Biochemist: The target is a BCE-2095-like N-terminal domain-containing protein from Candidatus Omnitrophota.

Target sequence: MENKKEEITFYEELIKDNPDFIQALIVLAELYTHNGLYEKGLKIDKRLSEIKPYDPIVHYNLACSFSLTGNLDDSLRALKKAVLLGYGDFEYILEDEDLSNLRRTDDFKTLFSKLERVR

Starting minibinder: MGRRRYEFSEEEVAELRDAQIAFVEKNIKDKEKKAELVALFRKAKSLSDMDPDELAVLREALEEIAKNR

Predicted complex (target, then binder):
Amino acid sequence: MENKKEEITFYEELIKDNPDFIQALIVLAELYTHNGLYEKGLKIDKRLSEIKPYDPIVHYNLACSFSLTGNLDDSLRALKKAVLLGYGDFEYILEDEDLSNLRRTDDFKTLFSKLERVR
Amino acid sequence: MGRRRYEFSEEEVAELRDAQIAFVEKNIKDKEKKAELVALFRKAKSLSDMDPDELAVLREALEEIAKNR
């Protein structure tokens, strides 16, 4: 884990030559978010949602990046999309540290209480 | 922890490895460093698996790329 700067730099250079290479974008987004570079992670997660618009994990992680950057309306919208596309681990939504900002909102509390009733 | 990690298929892992190797072959001029990095990518599952000596080779190569771009 002490090699994160070299990993980030390598993938940034790789992406310059291969700007929509999904595997590299996914790895770089994970590196940015794990290292607290949340605006950079958000930028990549937005791009991934354009390339893979029907992948529930992409939308879940986009919700995480929006929550981490304080974009809470967008975070809720992305989380709803992930659920509609089949994301089903609702207990983890309550545990995920990256969603803590979103969970404090009244809009999240209203949505999640409705999801619990339907389950 | 936090966000969900992606699980790559064997095909996706191979595609990433091939792209890493192609990048090194294109951008690294020093034959010995190039050969070392290609060998590392062929055996390594990810960059997080590299030990400190392997990372030093990568760091030197990245510094050369920065000088030339």
């Amino acid at each position: 884990m002490e090699n994160k700067k070299e990993e980030i730099t390598f993938y940034e250079e790789l992406i310059k030559d291969n700007p929509d290479f999904i595997q590299a974008l996914i790895v770089l987004a994970e590196l940015y978010t794990h290292n607290g570079l949340y605006e950079k992670g958000l930028k990549i997660d937005k791009r991934l949602s354009e390339i893979k618009p029907y992948d529930p994990i992409v939308h879940y992680n986009l919700a995480c990046s929006f929550s981490l950057t304080g974009n809470l309306d967008d975070s809720l919208r992305a989380l709803k999309k992930a659920v509609l596309l089949g994301y089903g681990d609702f207990e983890y939504i309550l545990e995920d540290e990256d969603l803590s900002n979103l969970r404090r909102t009244d809009d999240f509390k209203t949505l999640f209480s409705k999801l619990e009733r339907v389950r | 922890m936090g966000r969900r990690r992606y699980e790559f298929s064997e095909e996706e892992v191979a595609e990433l490895r091939d792209a890493q190797i192609a990048f090194v072959e294109k951008n690294i001029k020093d034959k010995e460093k190039k050969a070392e990095l290609v060998a590392l990518f062929r055996k390594a599952k990810s960059l997080s698996d590299m030990d400190p000596d392997e990372l030093a080779v990568l760091r030197e190569a990245l510094e050369e790329i920065a000088k030339n771009r």

Structural biologist: All structures and binding outcomes here are computed predictions, with no experimental measurements behind them.

Biochemist: What does p.Gly2Ser do in the binder's N-terminal loop?

Structural biologist: Predicted affinity is about the same. Glycine and serine both hydrogen-bond to target Tyr92 through the backbone, so the added side chain appears to contribute little. The starting design remains the running best.

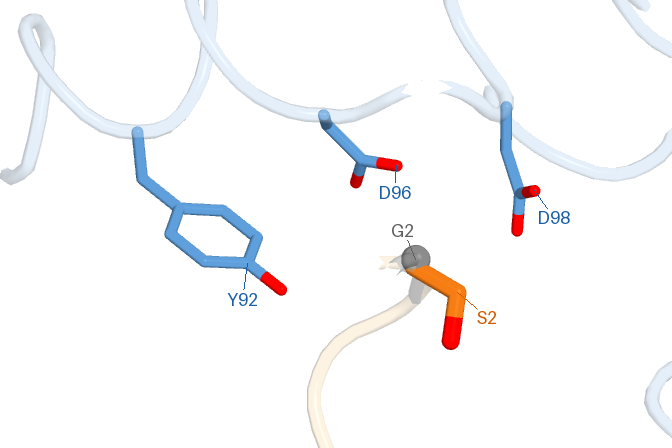
The p.Gly2Ser site, with the old residue in gray, the new side chain in orange and target Tyr92, Asp96 and Asp98 in blue. Here and below, any dashes link polar atoms that lie close in one sampled model; a bond that most other predictions lack is treated as absent in the text.

Biochemist: And p.Arg5Lys, in the same loop?

Structural biologist: Computed binding hardly moves. Either positive side chain only grazes target Glu30. Binder Tyr6 gains packing against target Lys52 without evident benefit, and Arg5 stays.

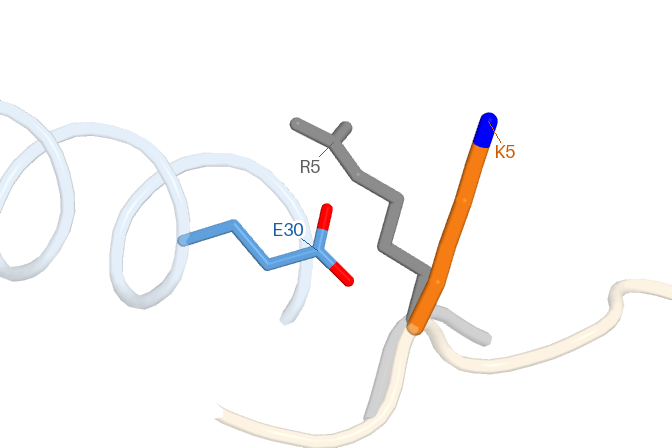
Substitution p.Arg5Lys, shown with target Glu30.

Biochemist: What about p.Leu47Tyr, in the loop between the binder's second and third helices?

Structural biologist: That variant ranks worse. Leucine lies against target Glu7, Phe10 and Tyr11, with its backbone hydrogen-bonded to Asn3. Tyrosine gives up all of these and meets target Val27 instead, while binder Arg69 loses its salt bridge to target Asp17. The bulky ring probably cannot fit the same space and shifts the binder, so leucine is retained.

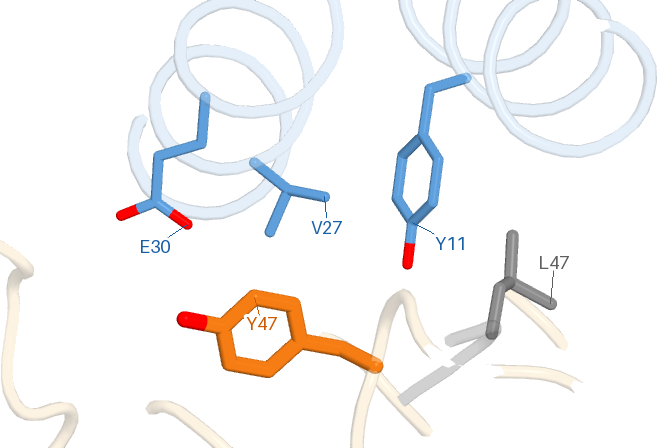
Substitution p.Leu47Tyr, with the old binder overlaid on the new pose, and target Tyr11, Val27 and Glu30.

Biochemist: How does p.Glu12Asn fare in the binder's first helix?

Structural biologist: Predicted affinity decreases, so Glu12 stays. Asparagine still rests against target Gln23, but the backbone hydrogen bond to it disappears. Binder Leu16 also loses contact with that glutamine, and binder Tyr6 loses its backbone hydrogen bond to target Glu30, suggesting a disturbance beyond the substituted site.

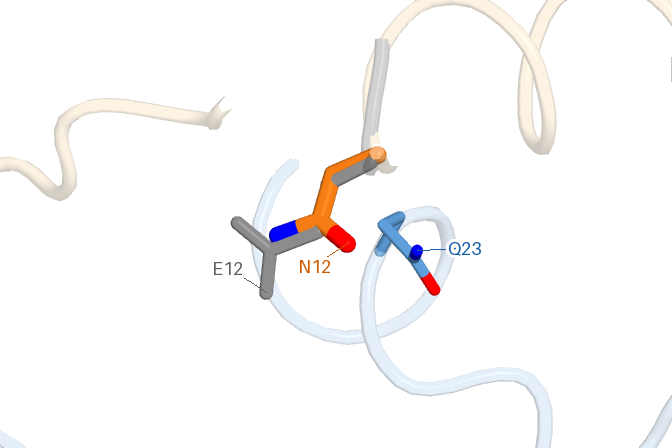
Substitution p.Glu12Asn, shown with target Gln23.

Biochemist: Further along that helix, what happens with p.Gln20Asn?

Structural biologist: It ranks level with the running best and is not kept. The shorter amide preserves the packing on target Phe10 and the hydrogen bond to Tyr11, and also leans against that tyrosine. Binder Val24 gains contact with target Phe10, while binder Glu12 loses its backbone hydrogen bond to target Gln23. These changes may offset each other.

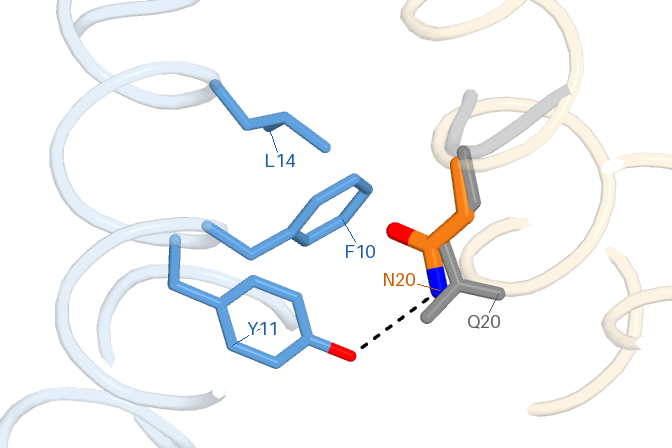
Substitution p.Gln20Asn, with target Phe10, Tyr11 and Leu14.

Biochemist: And p.Gln20Lys at the same position?

Structural biologist: Predicted affinity is higher, and this variant becomes the running best. Lysine keeps glutamine's contacts with target Phe10 and Tyr11 and adds packing against the tyrosine. Asparagine adds that too, so the contacts alone do not explain the gain. Lysine's longer hydrocarbon stretch may cover the rings better, or its positive charge may suit this glutamate-rich part of the target.

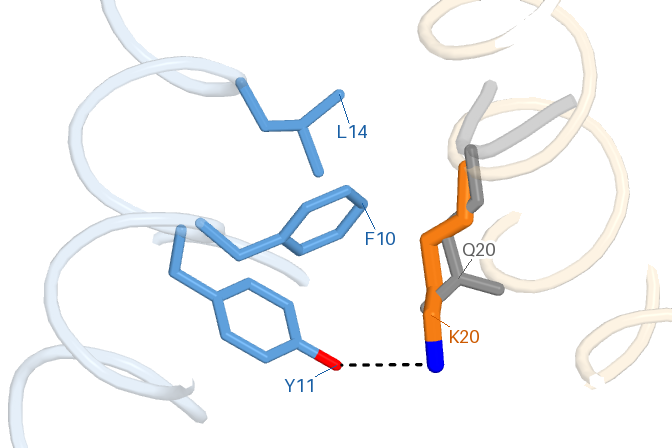
Substitution p.Gln20Lys, with target Phe10, Tyr11 and Leu14.

Biochemist: With Lys20 in place, what does p.Tyr6Phe do in the binder's N-terminal loop?

Structural biologist: Computed binding is essentially unchanged. Removing the hydroxyl ends the hydrogen bond and packing with target Asp55, but the ring still sits against Ile26, Ile57 and Val58. That hydrogen bond seems dispensable, though the running best keeps Tyr6.

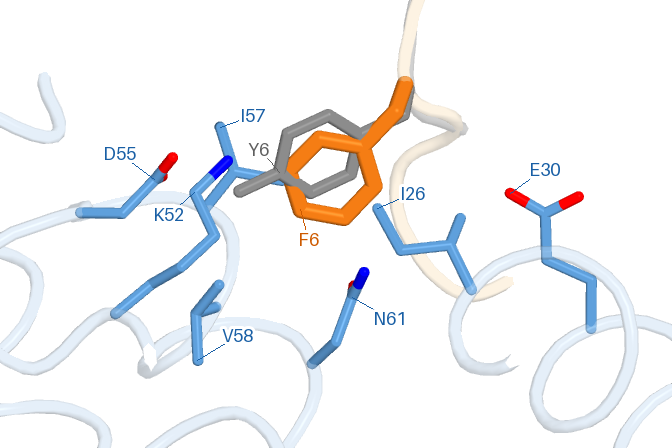
Substitution p.Tyr6Phe, with target residues including Ile26, Asp55, Ile57 and Val58.

Biochemist: What about p.Met50Arg, in the loop before the binder's third helix?

Structural biologist: Computed binding goes down, and Met50 stays. Methionine only brushes target Asn3, whereas arginine brings its positive charge near target Lys4. Repulsion may unsettle the loop, since binder Leu47 loses contact with target Glu7 and binder Ser48 loses its backbone hydrogen bond to target Asn3. New packing elsewhere, on target Phe10 and Tyr11, does not compensate.

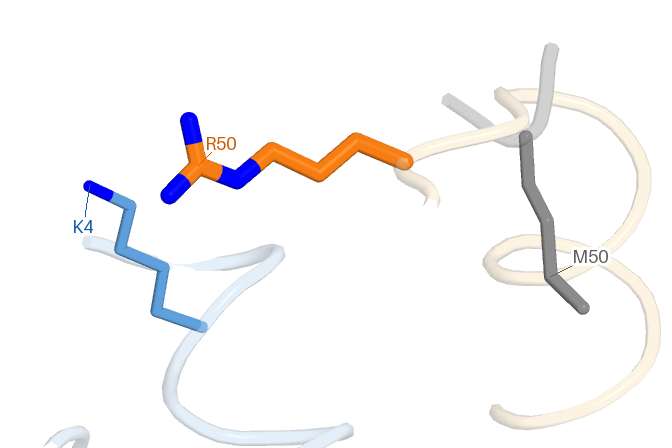
Substitution p.Met50Arg, with the old binder overlaid on the new pose, and target Lys4.

Biochemist: Back near the binder's N terminus, how does p.Gly2Ala compare?

Structural biologist: It ranks about the same, so glycine remains. The backbone hydrogen bond to target Tyr92 persists, as it does with serine, and binder Met1 picks up contact with target Glu95. Any of these small residues appears adequate.

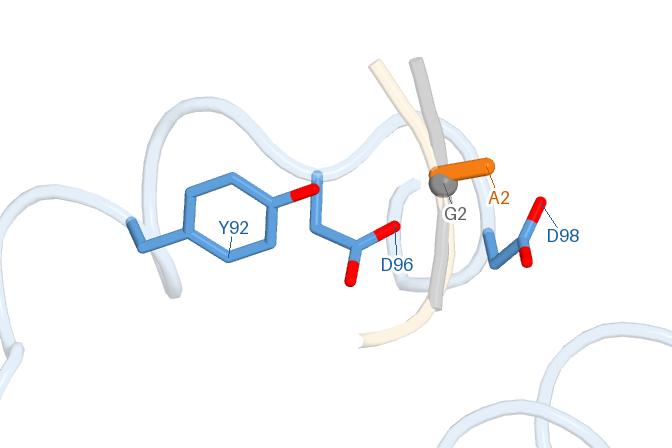
Substitution p.Gly2Ala, with target Tyr92, Asp96 and Asp98.

Biochemist: What follows from p.Phe8Ser, in the loop leading into the binder's first helix?

Structural biologist: Predicted affinity is lower. Phenylalanine covers target Gln23, Ile26 and Val27, while serine offers only a hydrogen bond to Gln23. Hydrogen bonds from binder Tyr6 to target Asp55 and from binder Glu15 to target Gln23 also vanish. A small polar group probably cannot replace the ring on this largely hydrophobic patch, so Phe8 stays.

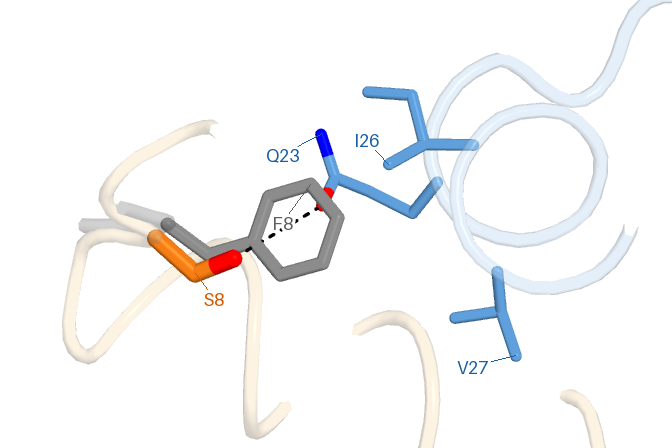
Substitution p.Phe8Ser, with target Gln23, Ile26 and Val27.

Biochemist: Returning to binder position 47, what does p.Leu47Met do?

Structural biologist: Predicted affinity increases, so Met47 joins Lys20 in the running best. Like leucine, methionine nestles against target Glu7, Phe10 and Tyr11 and makes the backbone hydrogen bond to Asn3. Binder Val24 gains contact with target Phe10, while binder Lys26 loses its salt bridge to target Asp17. Those changes do not clearly explain the result. A flexible, unbranched chain may simply fit better than branched leucine or tyrosine's rigid ring.

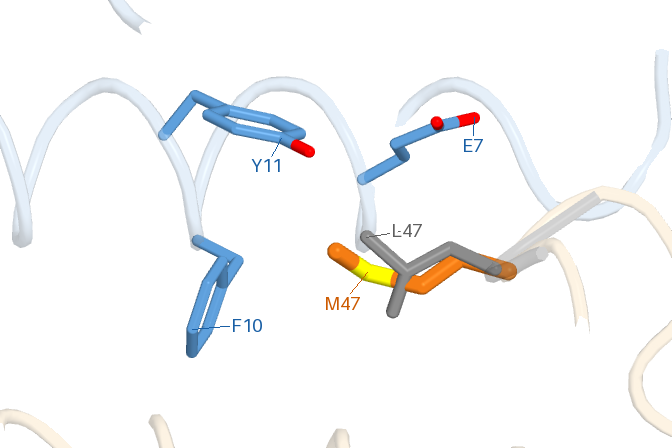
Substitution p.Leu47Met, with target Glu7, Phe10 and Tyr11.

Biochemist: On that background, how does p.Arg4Phe fare in the binder's N-terminal loop?

Structural biologist: Computed binding holds steady, and Arg4 is retained. Phenylalanine gives up arginine's salt bridge to target Asp89, its hydrogen bond to Tyr87 and its packing against Tyr87 and Tyr92. It preserves contact with target Ile57 and Tyr60 and the backbone hydrogen bond to Asn61, which may matter more than the charge.

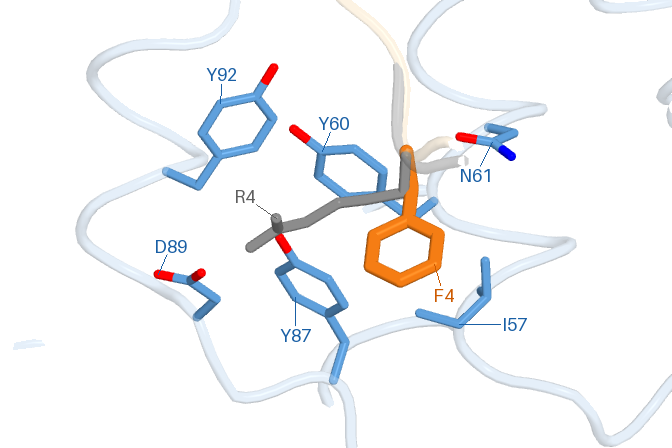
Substitution p.Arg4Phe, with target Ile57, Tyr60, Asn61, Tyr87, Asp89 and Tyr92.

Biochemist: And p.Glu12Asp, in the binder's first helix?

Structural biologist: Predicted affinity is similar, so glutamate stays. Aspartate maintains the packing against target Gln23 and adds a hydrogen bond to it. Because similarly sized but neutral asparagine ranks worse, the negative charge may count for more than length.

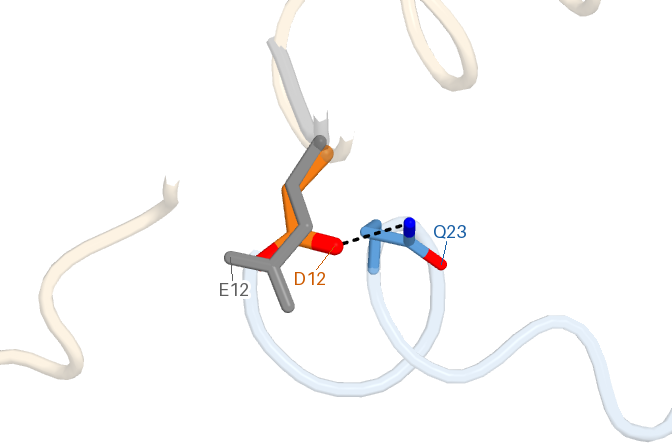
Substitution p.Glu12Asp, shown with target Gln23.

Biochemist: What happens with p.Tyr6Gln in the binder's N-terminal loop?

Structural biologist: The variant ranks alongside the running best and is not carried forward. Glutamine still lies against target Ile26 and Ile57, but loses the contact with Val58, the hydrogen bond to Asp55 and the backbone hydrogen bond to Glu30. The ring appears unnecessary, although the contacts do not show why these losses cost so little.

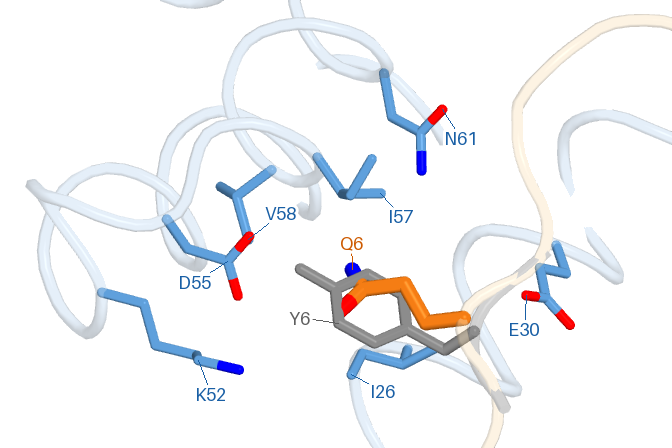
Substitution p.Tyr6Gln, with target residues including Ile26, Glu30, Asp55, Ile57 and Val58.

Biochemist: How does p.Arg5Lys behave now that the binder carries Lys20 and Met47?

Structural biologist: Again, predicted affinity scarcely changes. Arginine only skims target Glu30 and His34, and lysine skims just Glu30. This loop side chain seems peripheral to the interface, and Arg5 stays.

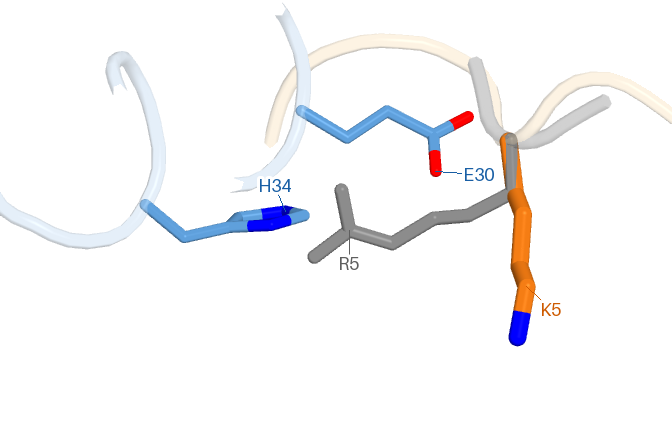
Substitution p.Arg5Lys, with target Glu30 and His34.

Biochemist: What does p.Glu12Ile do in the binder's first helix?

Structural biologist: Computed binding goes down, so glutamate is kept. Isoleucine still touches target Gln23, but binder Leu16 loses its contact there, as with asparagine, and binder Lys20 loses its hydrogen bond to target Tyr11. Both neutral replacements rank worse while aspartate is tolerated, suggesting a preference for an acid, though no salt bridge to the target explains it.

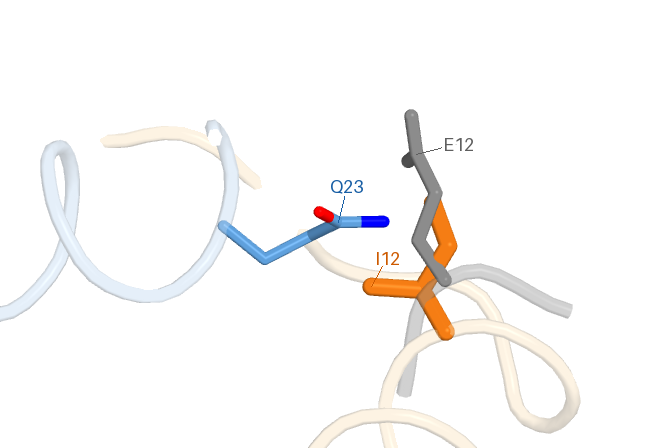
Substitution p.Glu12Ile, shown with target Gln23.

Biochemist: Which design is best overall?

Structural biologist: The variant p.Gln20Lys + p.Leu47Met, which ranks better than the starting design and has a confidently predicted interface.

Final sequence: MGRRRYEFSEEEVAELRDAKIAFVEKNIKDKEKKAELVALFRKAKSMSDMDPDELAVLREALEEIAKNR

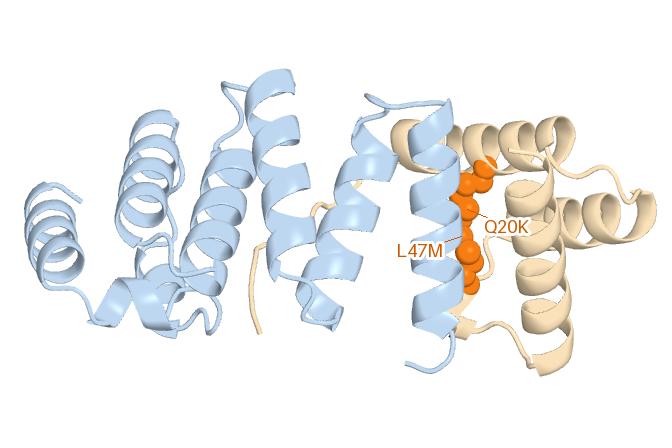
The whole final complex, with the target pale blue, the binder pale orange and the side chains of p.Gln20Lys + p.Leu47Met as orange spheres.

Biochemist: So what does this target want from a binder?

Structural biologist: The predictions favor long, flexible side chains against target Phe10 and Tyr11, namely lysine at binder position 20 and methionine at 47. They also favor a large hydrophobic residue such as phenylalanine at position 8, over target Ile26 and Val27, and an acid at 12, beside target Gln23. Binder positions 2, 4, 5 and 6 tolerate the substitutions tried, with backbone hydrogen bonds persisting at 2 and 4.

Other modelled contacts come from positions that are never varied, so their preferences are untested. Binder Arg3 pairs with target Asp45, binder Phe23, Phe41 and Leu62 gather around target Phe10, and binder Arg59 and Arg69 meet acids on the target's first helix.

The predictions argue against tyrosine at binder position 47, serine at 8, neutral asparagine or isoleucine at 12, and a positive charge at 50, close to target Lys4.